Q: The target is acyl-coenzyme A thioesterase THEM4 from Candidatus Cloacimonadota.

Target sequence: MENKEYQKCFVCGKENPIGLKVDFSLDDSGNATAKLMIASDYEGYPGVVHGGIISTLLDEAMAKAVFALGKAAFTANMSLKYRRQLSSNTPVTLEGRITTDRGRFIKTAATIFDDDGIYAEAEALFVLPRK

Starting nanobody, numbered sequentially along the chain: QVQLQESGGGLVQPGGSLRLSCIASGRTSSLDWFGWFRQVPGKERTFVSGINDIIGELYYVNSVKGRFTISRDRAKNTVYLQMNSLKPEDTAVYYCAAYDGDDADYYWGQGTQVTVSS

Predicted complex (target, then binder):
Amino acid sequence: MENKEYQKCFVCGKENPIGLKVDFSLDDSGNATAKLMIASDYEGYPGVVHGGIISTLLDEAMAKAVFALGKAAFTANMSLKYRRQLSSNTPVTLEGRITTDRGRFIKTAATIFDDDGIYAEAEALFVLPRK
Amino acid sequence: QVQLQESGGGLVQPGGSLRLSCIASGRTSSLDWFGWFRQVPGKERTFVSGINDIIGELYYVNSVKGRFTISRDRAKNTVYLQMNSLKPEDTAVYYCAAYDGDDADYYWGQGTQVTVSS
């Protein structure tokens, strides 16, 4: 099956038994978006989603925006800002977008938020490999 | 050079279905991504759906998710867009696209008109 290898993706893969199974789509502006709740299985401190899980979600959201348009780029660097603690089982929206596209170098941003504000945000540089 | 040729557009009533086809020819061996964009007169071309052959992932814009299905027949160098439950809002010229990562640019078809009207 052509999609079987990617089905083990930790964030979006259907065949990863511990995966987050996030279902991304693109909005009309080309942003990758998803709605999710993160189960208590992914906590760091009791009741609180592990910061590493949040970073993984933000990275994947940015990657989805890039890959959806055919750009097979890899994350070269990422910086995160954690704004509010995210309690487990809290409904949130995850969004990733391209902010600057300069051929081989693509800048991106991502946010995880609800109606009350932002829990975390990231910026990243993606790079298309040279051949 | 790579050439992309769409077919399958037409006039259909709301709720109906169409299947778009896009045949790729020329130097296609380096192309690992194919997709569909659409354009309404006076507006920019917008993303509809894409398929990444390397990782086997499918992408959809929210407004078509669950109604449209992208697929590919690698043996025929053809990509398809099955469009079900069509709405007047889906009326547009649909363009097949292939992305060339070496040039950081797209190859485009000529477009096929889809019109959803009573």

A: All structures and binding outcomes here are computed predictions, not measurements.

Q: The first step is W33Q/G56H/Y106I. What do those binder residues touch, and what follows?

A: Trp33 in CDR1 lies against target Ala68, Leu69 and Gly70, hydrogen-bonding to Ala68's backbone. Tyr106 in CDR3 bonds to target Leu69's backbone, while Gly56 in CDR2 has no steady partner. The variant is predicted to bind far worse and cannot be placed reliably. Isoleucine lacks tyrosine's hydroxyl, which may contribute.

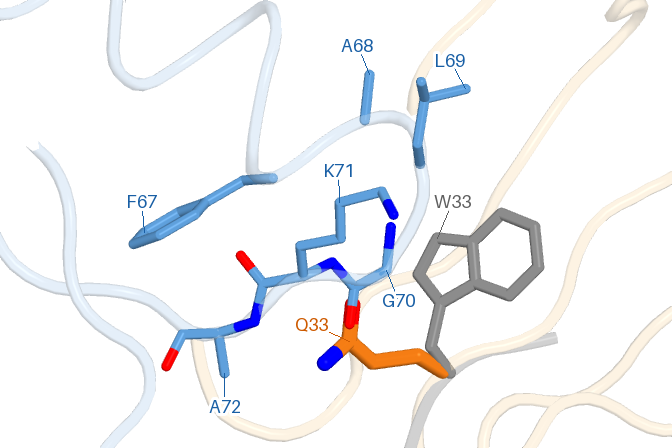
W33Q overlaid on the earlier pose near target Ala68 to Gly70, with the old side chain gray, the new orange and target residues blue. These views use one predicted model apiece and draw its polar contacts as dashes; the text follows the consensus of the predictions, so the two can differ.

Q: What about Y59V/A104N?

A: Tyr59 in CDR2 rests on target Phe67 and Ala68, and Ala104 in CDR3 on target Gly103. Predicted affinity is much lower, with no dependable pose. Valine may be too short to cover that nonpolar patch, though either mutation could be responsible.

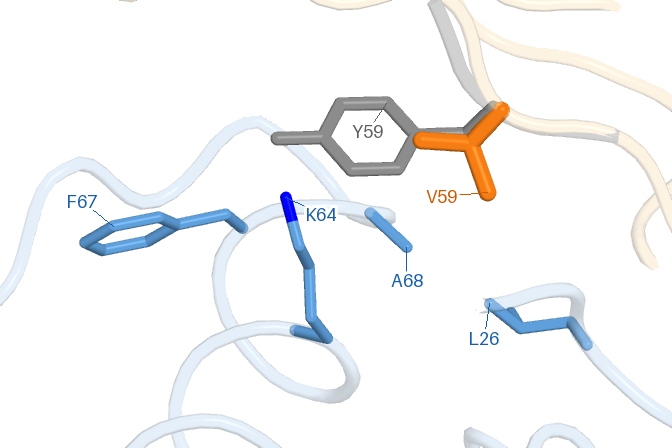
Y59V beside target Leu26, Lys64, Phe67 and Ala68.

Q: How does Y99S/D102E fare?

A: In CDR3, Tyr99 covers target Gly70 and Lys71, and Asp102 forms a salt bridge with target Lys131. This pair comes out behind in the prediction, its placement uncertain. Glutamate keeps the charge, so the missing ring is the likelier cause.

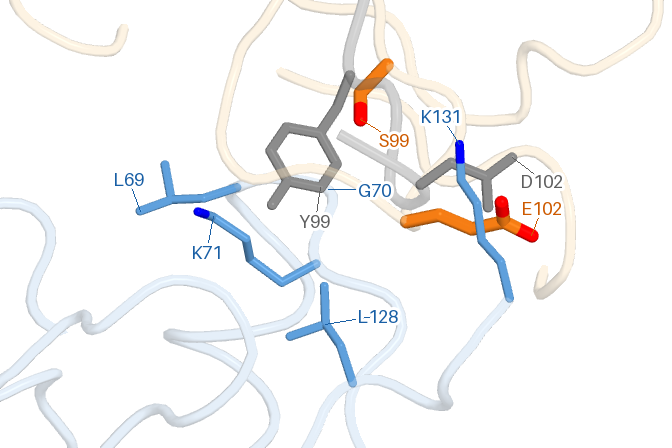
Y99S/D102E near target Gly70, Lys71 and Lys131.

Q: And G56Y/Y99N/Y106V?

A: These replace the unengaged Gly56 and the two tyrosines along target Leu69 to Lys71. The predicted effect is strongly negative, and no trustworthy pose emerges. Removing both rings plausibly leaves that loop poorly covered.

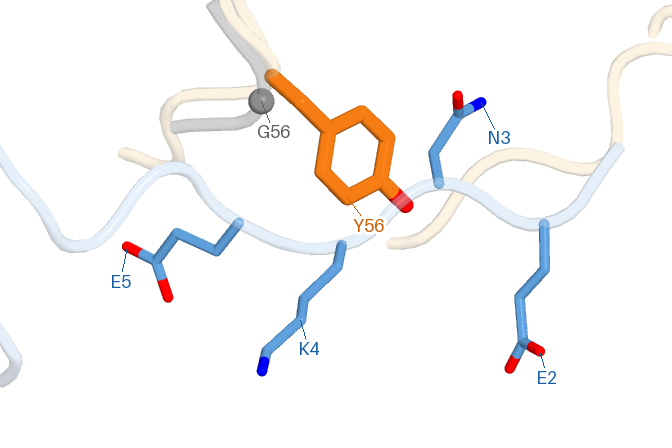
G56Y near target Glu2 to Glu5.

Q: What happens with G56D/D102Y?

A: Gly56 still has no partner, and Asp102 pairs with target Lys131. Predicted affinity is lower. Asp56 makes a backbone hydrogen bond with target Gln7, and Tyr102 still touches Lys131, but a neutral ring cannot form the salt bridge, which may explain the loss.

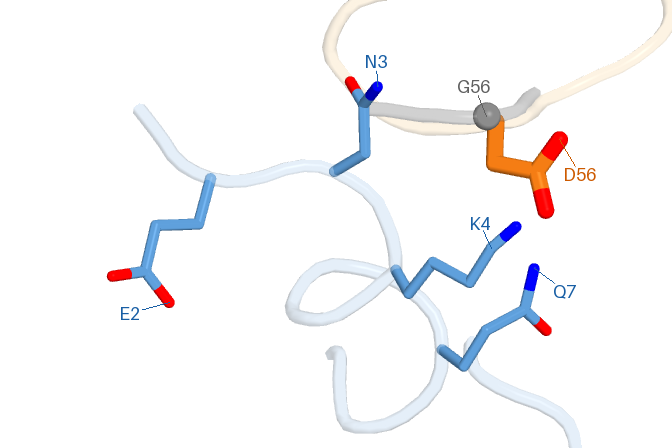
G56D near target Glu2, Asn3, Lys4 and Gln7.

Q: What does I55F do?

A: Ile55 in CDR2 sits against target Tyr6 and Phe67. The mutant is predicted to bind better and becomes the current lead. Phe55 keeps the Phe67 contact and adds a backbone-to-backbone hydrogen bond with Tyr6. The ring probably suits these aromatic neighbors and settles the loop.

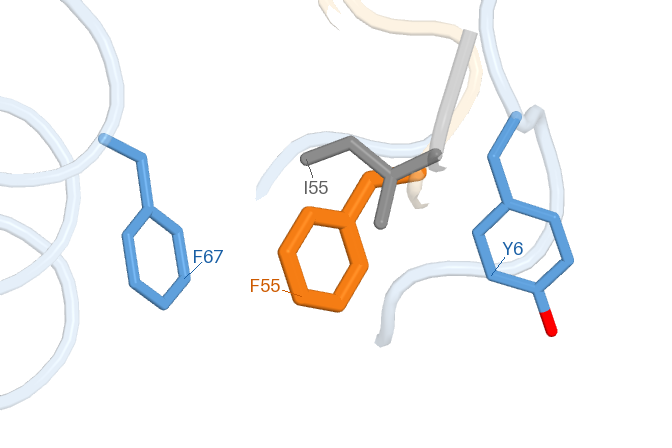
I55F with target Tyr6 and Phe67.

Q: What comes of adding I54V/Y99F?

A: Ile54 in CDR2 has no lasting contact, and Tyr99 lies over target Gly70 and Lys71. The predicted effect is negative. Val54 reaches target Ala72 and Phe99 adds target Leu128, but binder Phe55 loses its bond to Tyr6, perhaps outweighing those gains.

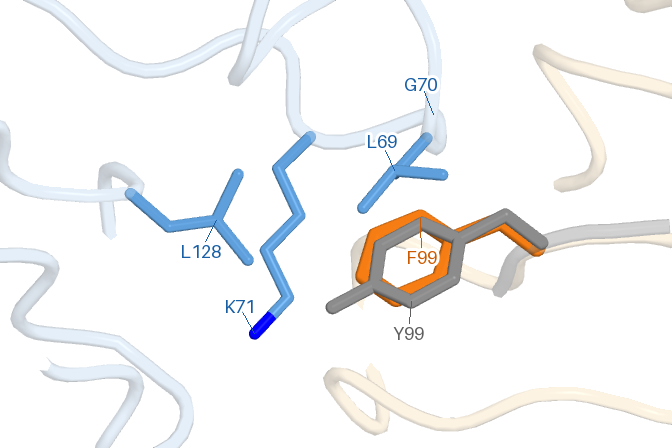
Y99F near target Gly70, Lys71 and Leu128.

Q: And L58Y/A104G?

A: Leu58 in CDR2 leans on target Glu5, and Ala104 grazes target Leu128. The variant falls far behind in the prediction. Neither replacement holds a contact, binder Phe47 leaves target Leu69, and the Phe55 bond to Tyr6 disappears, suggesting a wider shift in fit.

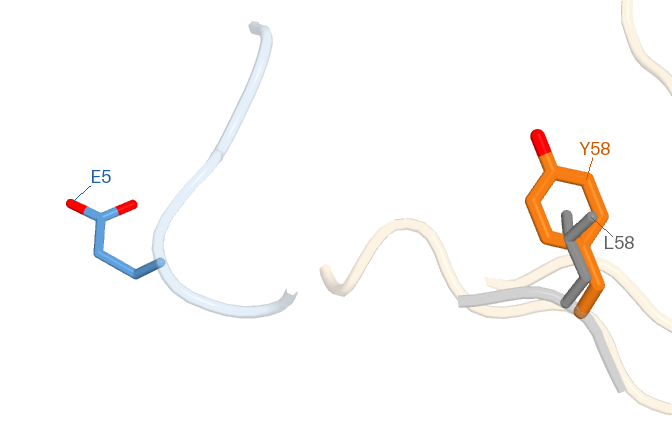
L58Y beside target Glu5.

Q: How about D32T/W33G/G56R?

A: Asp32 in CDR1 has no steady partner, and Trp33 covers target Ala68 to Gly70. In the current lead, Gly56 makes backbone bonds with target Glu5 and Tyr6. Predicted affinity is higher, so all three mutations carry forward.

Thr32 bonds to target Gly70's backbone, while Gly33 only brushes Gly70 and Arg56 skims target Glu2 to Glu5. Binder Asn52 now bonds to target Phe67's backbone and nestles against Phe67 and Gly70, although the Phe55 bond to Tyr6 and the Phe47 contact with Leu69 go. Removing the bulky tryptophan may let Asn52 approach, but no mutation can be credited alone.

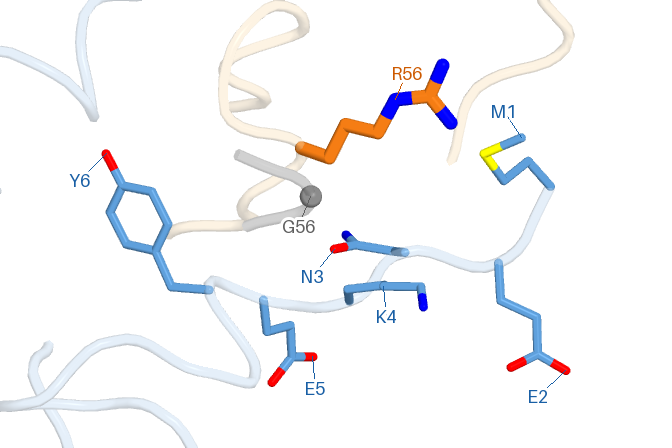
G56R near target Met1 to Tyr6.

Q: Where does T32Q/F55Y/L58T land?

A: Thr32 bonds to target Gly70, Phe55 now contacts target Phe67, Ala72 and Phe74, and Leu58 touches target Asn3. This variant is predicted to bind worse. Gln32 bonds to Ala72's backbone instead, and Tyr55 bonds to target Ala73's backbone but leaves Phe74. Thr58 has no partner, and binder Asn52 no longer rests on Phe67. The new hydrogen bonds apparently fail to repay the lost packing.

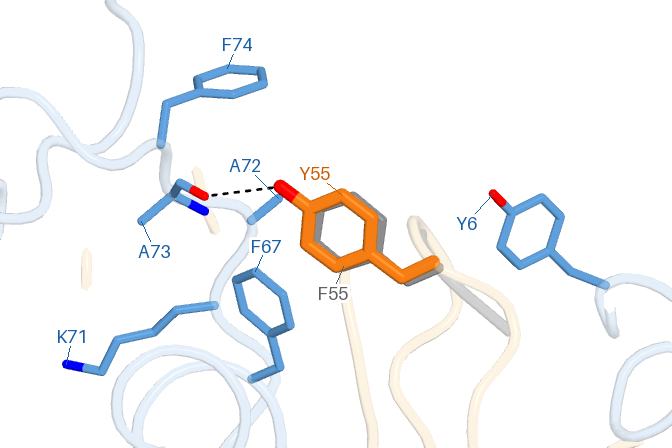
F55Y among target Phe67, Ala72, Ala73 and Phe74.

Q: What about T32S/N52Y/Y99S?

A: Thr32 holds target Gly70, Asn52 in CDR2 bonds to the backbone of target Phe67 and Lys71, and Tyr99 spans target Gly70, Lys71 and Leu128. Predicted affinity is far lower, and the pose is unresolved. Tyrosine may crowd the space at 52, while serine at 99 gives up the ring.

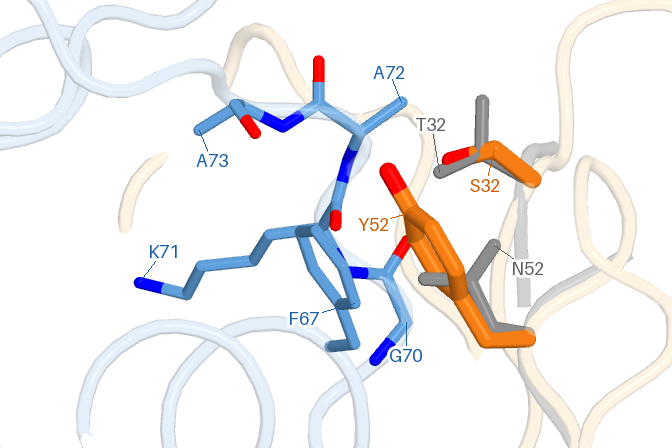
N52Y/T32S overlaid on the earlier pose near target Phe67 and Gly70 to Ala73.

Q: What does I54V/Y99F do on this background?

A: Ile54 now touches target Ala72, and Tyr99 already reaches target Leu128. The pair comes out ahead in the prediction and joins the current lead. Both replacements keep the same partners, and binder Asn52 loses its Gly70 contact, so the contacts do not explain the gain. Unlike in step seven, there is no Phe55 bond to Tyr6 to lose, which might account for the reversal.

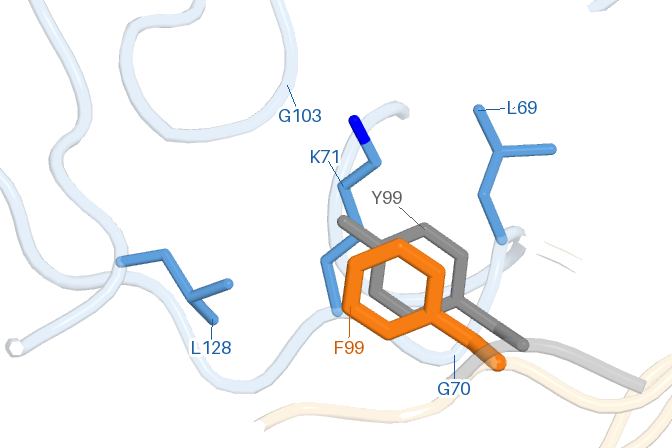
Y99F near target Gly70, Lys71, Gly103 and Leu128.

Q: And N52E?

A: Asn52 rests on target Phe67 and bonds to the backbone there and at Lys71. The predicted effect is strongly negative, leaving no reliable placement. Asparagine's amide can donate hydrogen bonds to backbone carbonyls, whereas the longer, charged glutamate cannot.

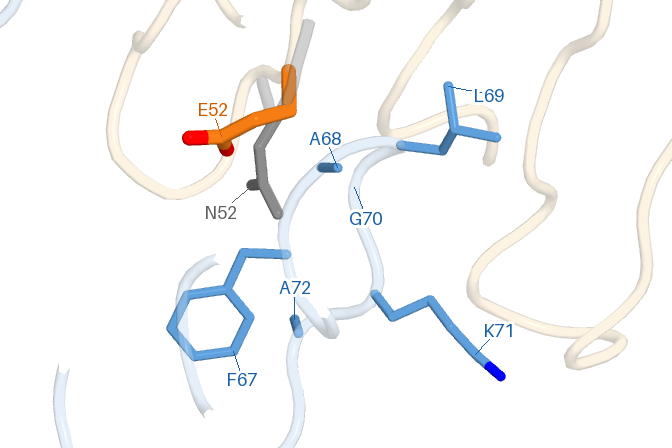
N52E beside target Phe67 to Ala72.

Q: How does G33D/L58I/Y106D turn out?

A: Gly33 brushes target Gly70, and Leu58 contacts target Glu5, including through a backbone bond. Tyr106 bonds to target Leu69 and lies against it and Lys71. The variant is predicted to bind much worse, without a credible pose. Two new carboxylates beside this loop may be costly to bury.

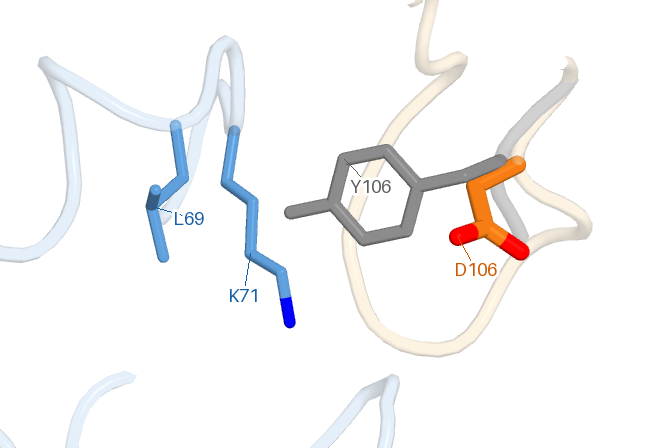
Y106D overlaid on the earlier pose beside target Leu69 and Lys71.

Q: What about R56Y/Y59W?

A: Arg56 now lies on target Tyr6, the two joined by a backbone bond. Tyr59 sits among target Leu26, Lys64, Phe67 and Ala68. Predicted affinity is lower. Tyr56 keeps the bond and adds target Lys4 and Glu5, while Trp59 trades Phe67 for target Phe24. Despite small gains elsewhere, binder Tyr60 loses its backbone bond with Leu26, and binder Val61 leaves target Asp27. The larger ring may push the framework off that strand.

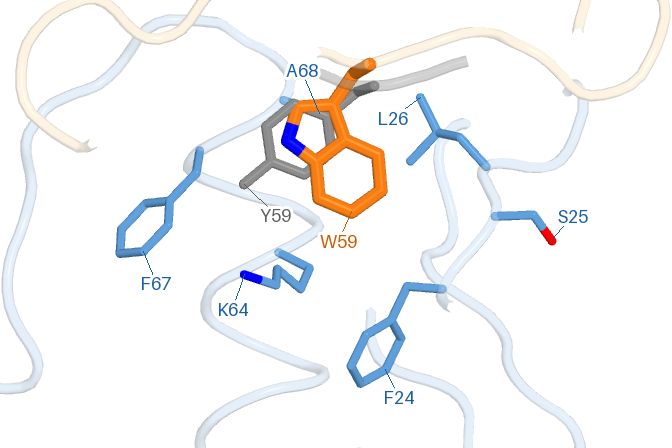
Y59W near target Phe24, Leu26, Lys64, Phe67 and Ala68.

Q: And N52D?

A: This again replaces the amide that bonds to target Phe67 and Lys71. It comes out far behind in the prediction. Asp52 scarcely reaches Phe67, and binder Arg56, Leu58 and Arg74 lose interactions with target Tyr6, Glu5 and Glu2, respectively. Since aspartate matches asparagine in size, the added charge and missing hydrogen-bond donor are the likely causes.

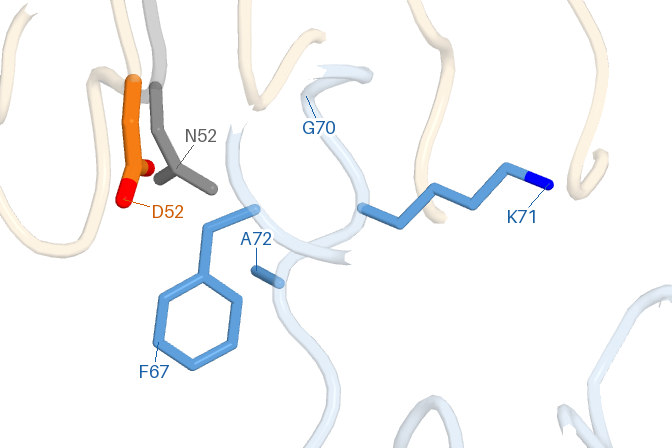
N52D near target Phe67, Gly70, Lys71 and Ala72.

Q: Which design is best overall?

A: The one from step twelve, carrying D32T/W33G/I54V/I55F/G56R/Y99F. It has a confidently modeled interface and is predicted to bind far better than the start.

Its sequence: QVQLQESGGGLVQPGGSLRLSCIASGRTSSLTGFGWFRQVPGKERTFVSGINDVFRELYYVNSVKGRFTISRDRAKNTVYLQMNSLKPEDTAVYYCAAFDGDDADYYWGQGTQVTVSS

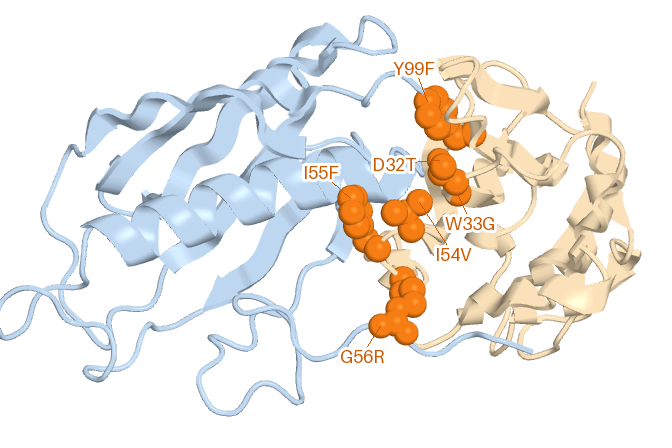
The final complex, with the target pale blue, the binder pale orange and side chains that differ from the start as orange spheres.

Q: What does this target want from a binder?

A: The predictions favor close coverage of target Phe67 to Phe74. Single mutations support a neutral amide at binder position 52 and phenylalanine over isoleucine at 55. Combined mutations suggest keeping Tyr59, Tyr106, an aromatic ring at 99, and Asp102 opposite target Lys131. Thr32, Gly33 and Arg56 are favored as a group, while Val54 with Phe99 depends on background.

Binder Arg56 and Leu58 hold target Tyr6 and Glu5. Though never mutated, framework Tyr60, Asn62 and Lys65 anchor target Asp23 to Leu26 through polar bonds, and binder Glu57 pairs with target Lys64.

The predictions argue against acids at 52 and, less directly, against resizing Tyr59, stripping the CDR3 rings, or gaining contacts at the expense of existing backbone hydrogen bonds.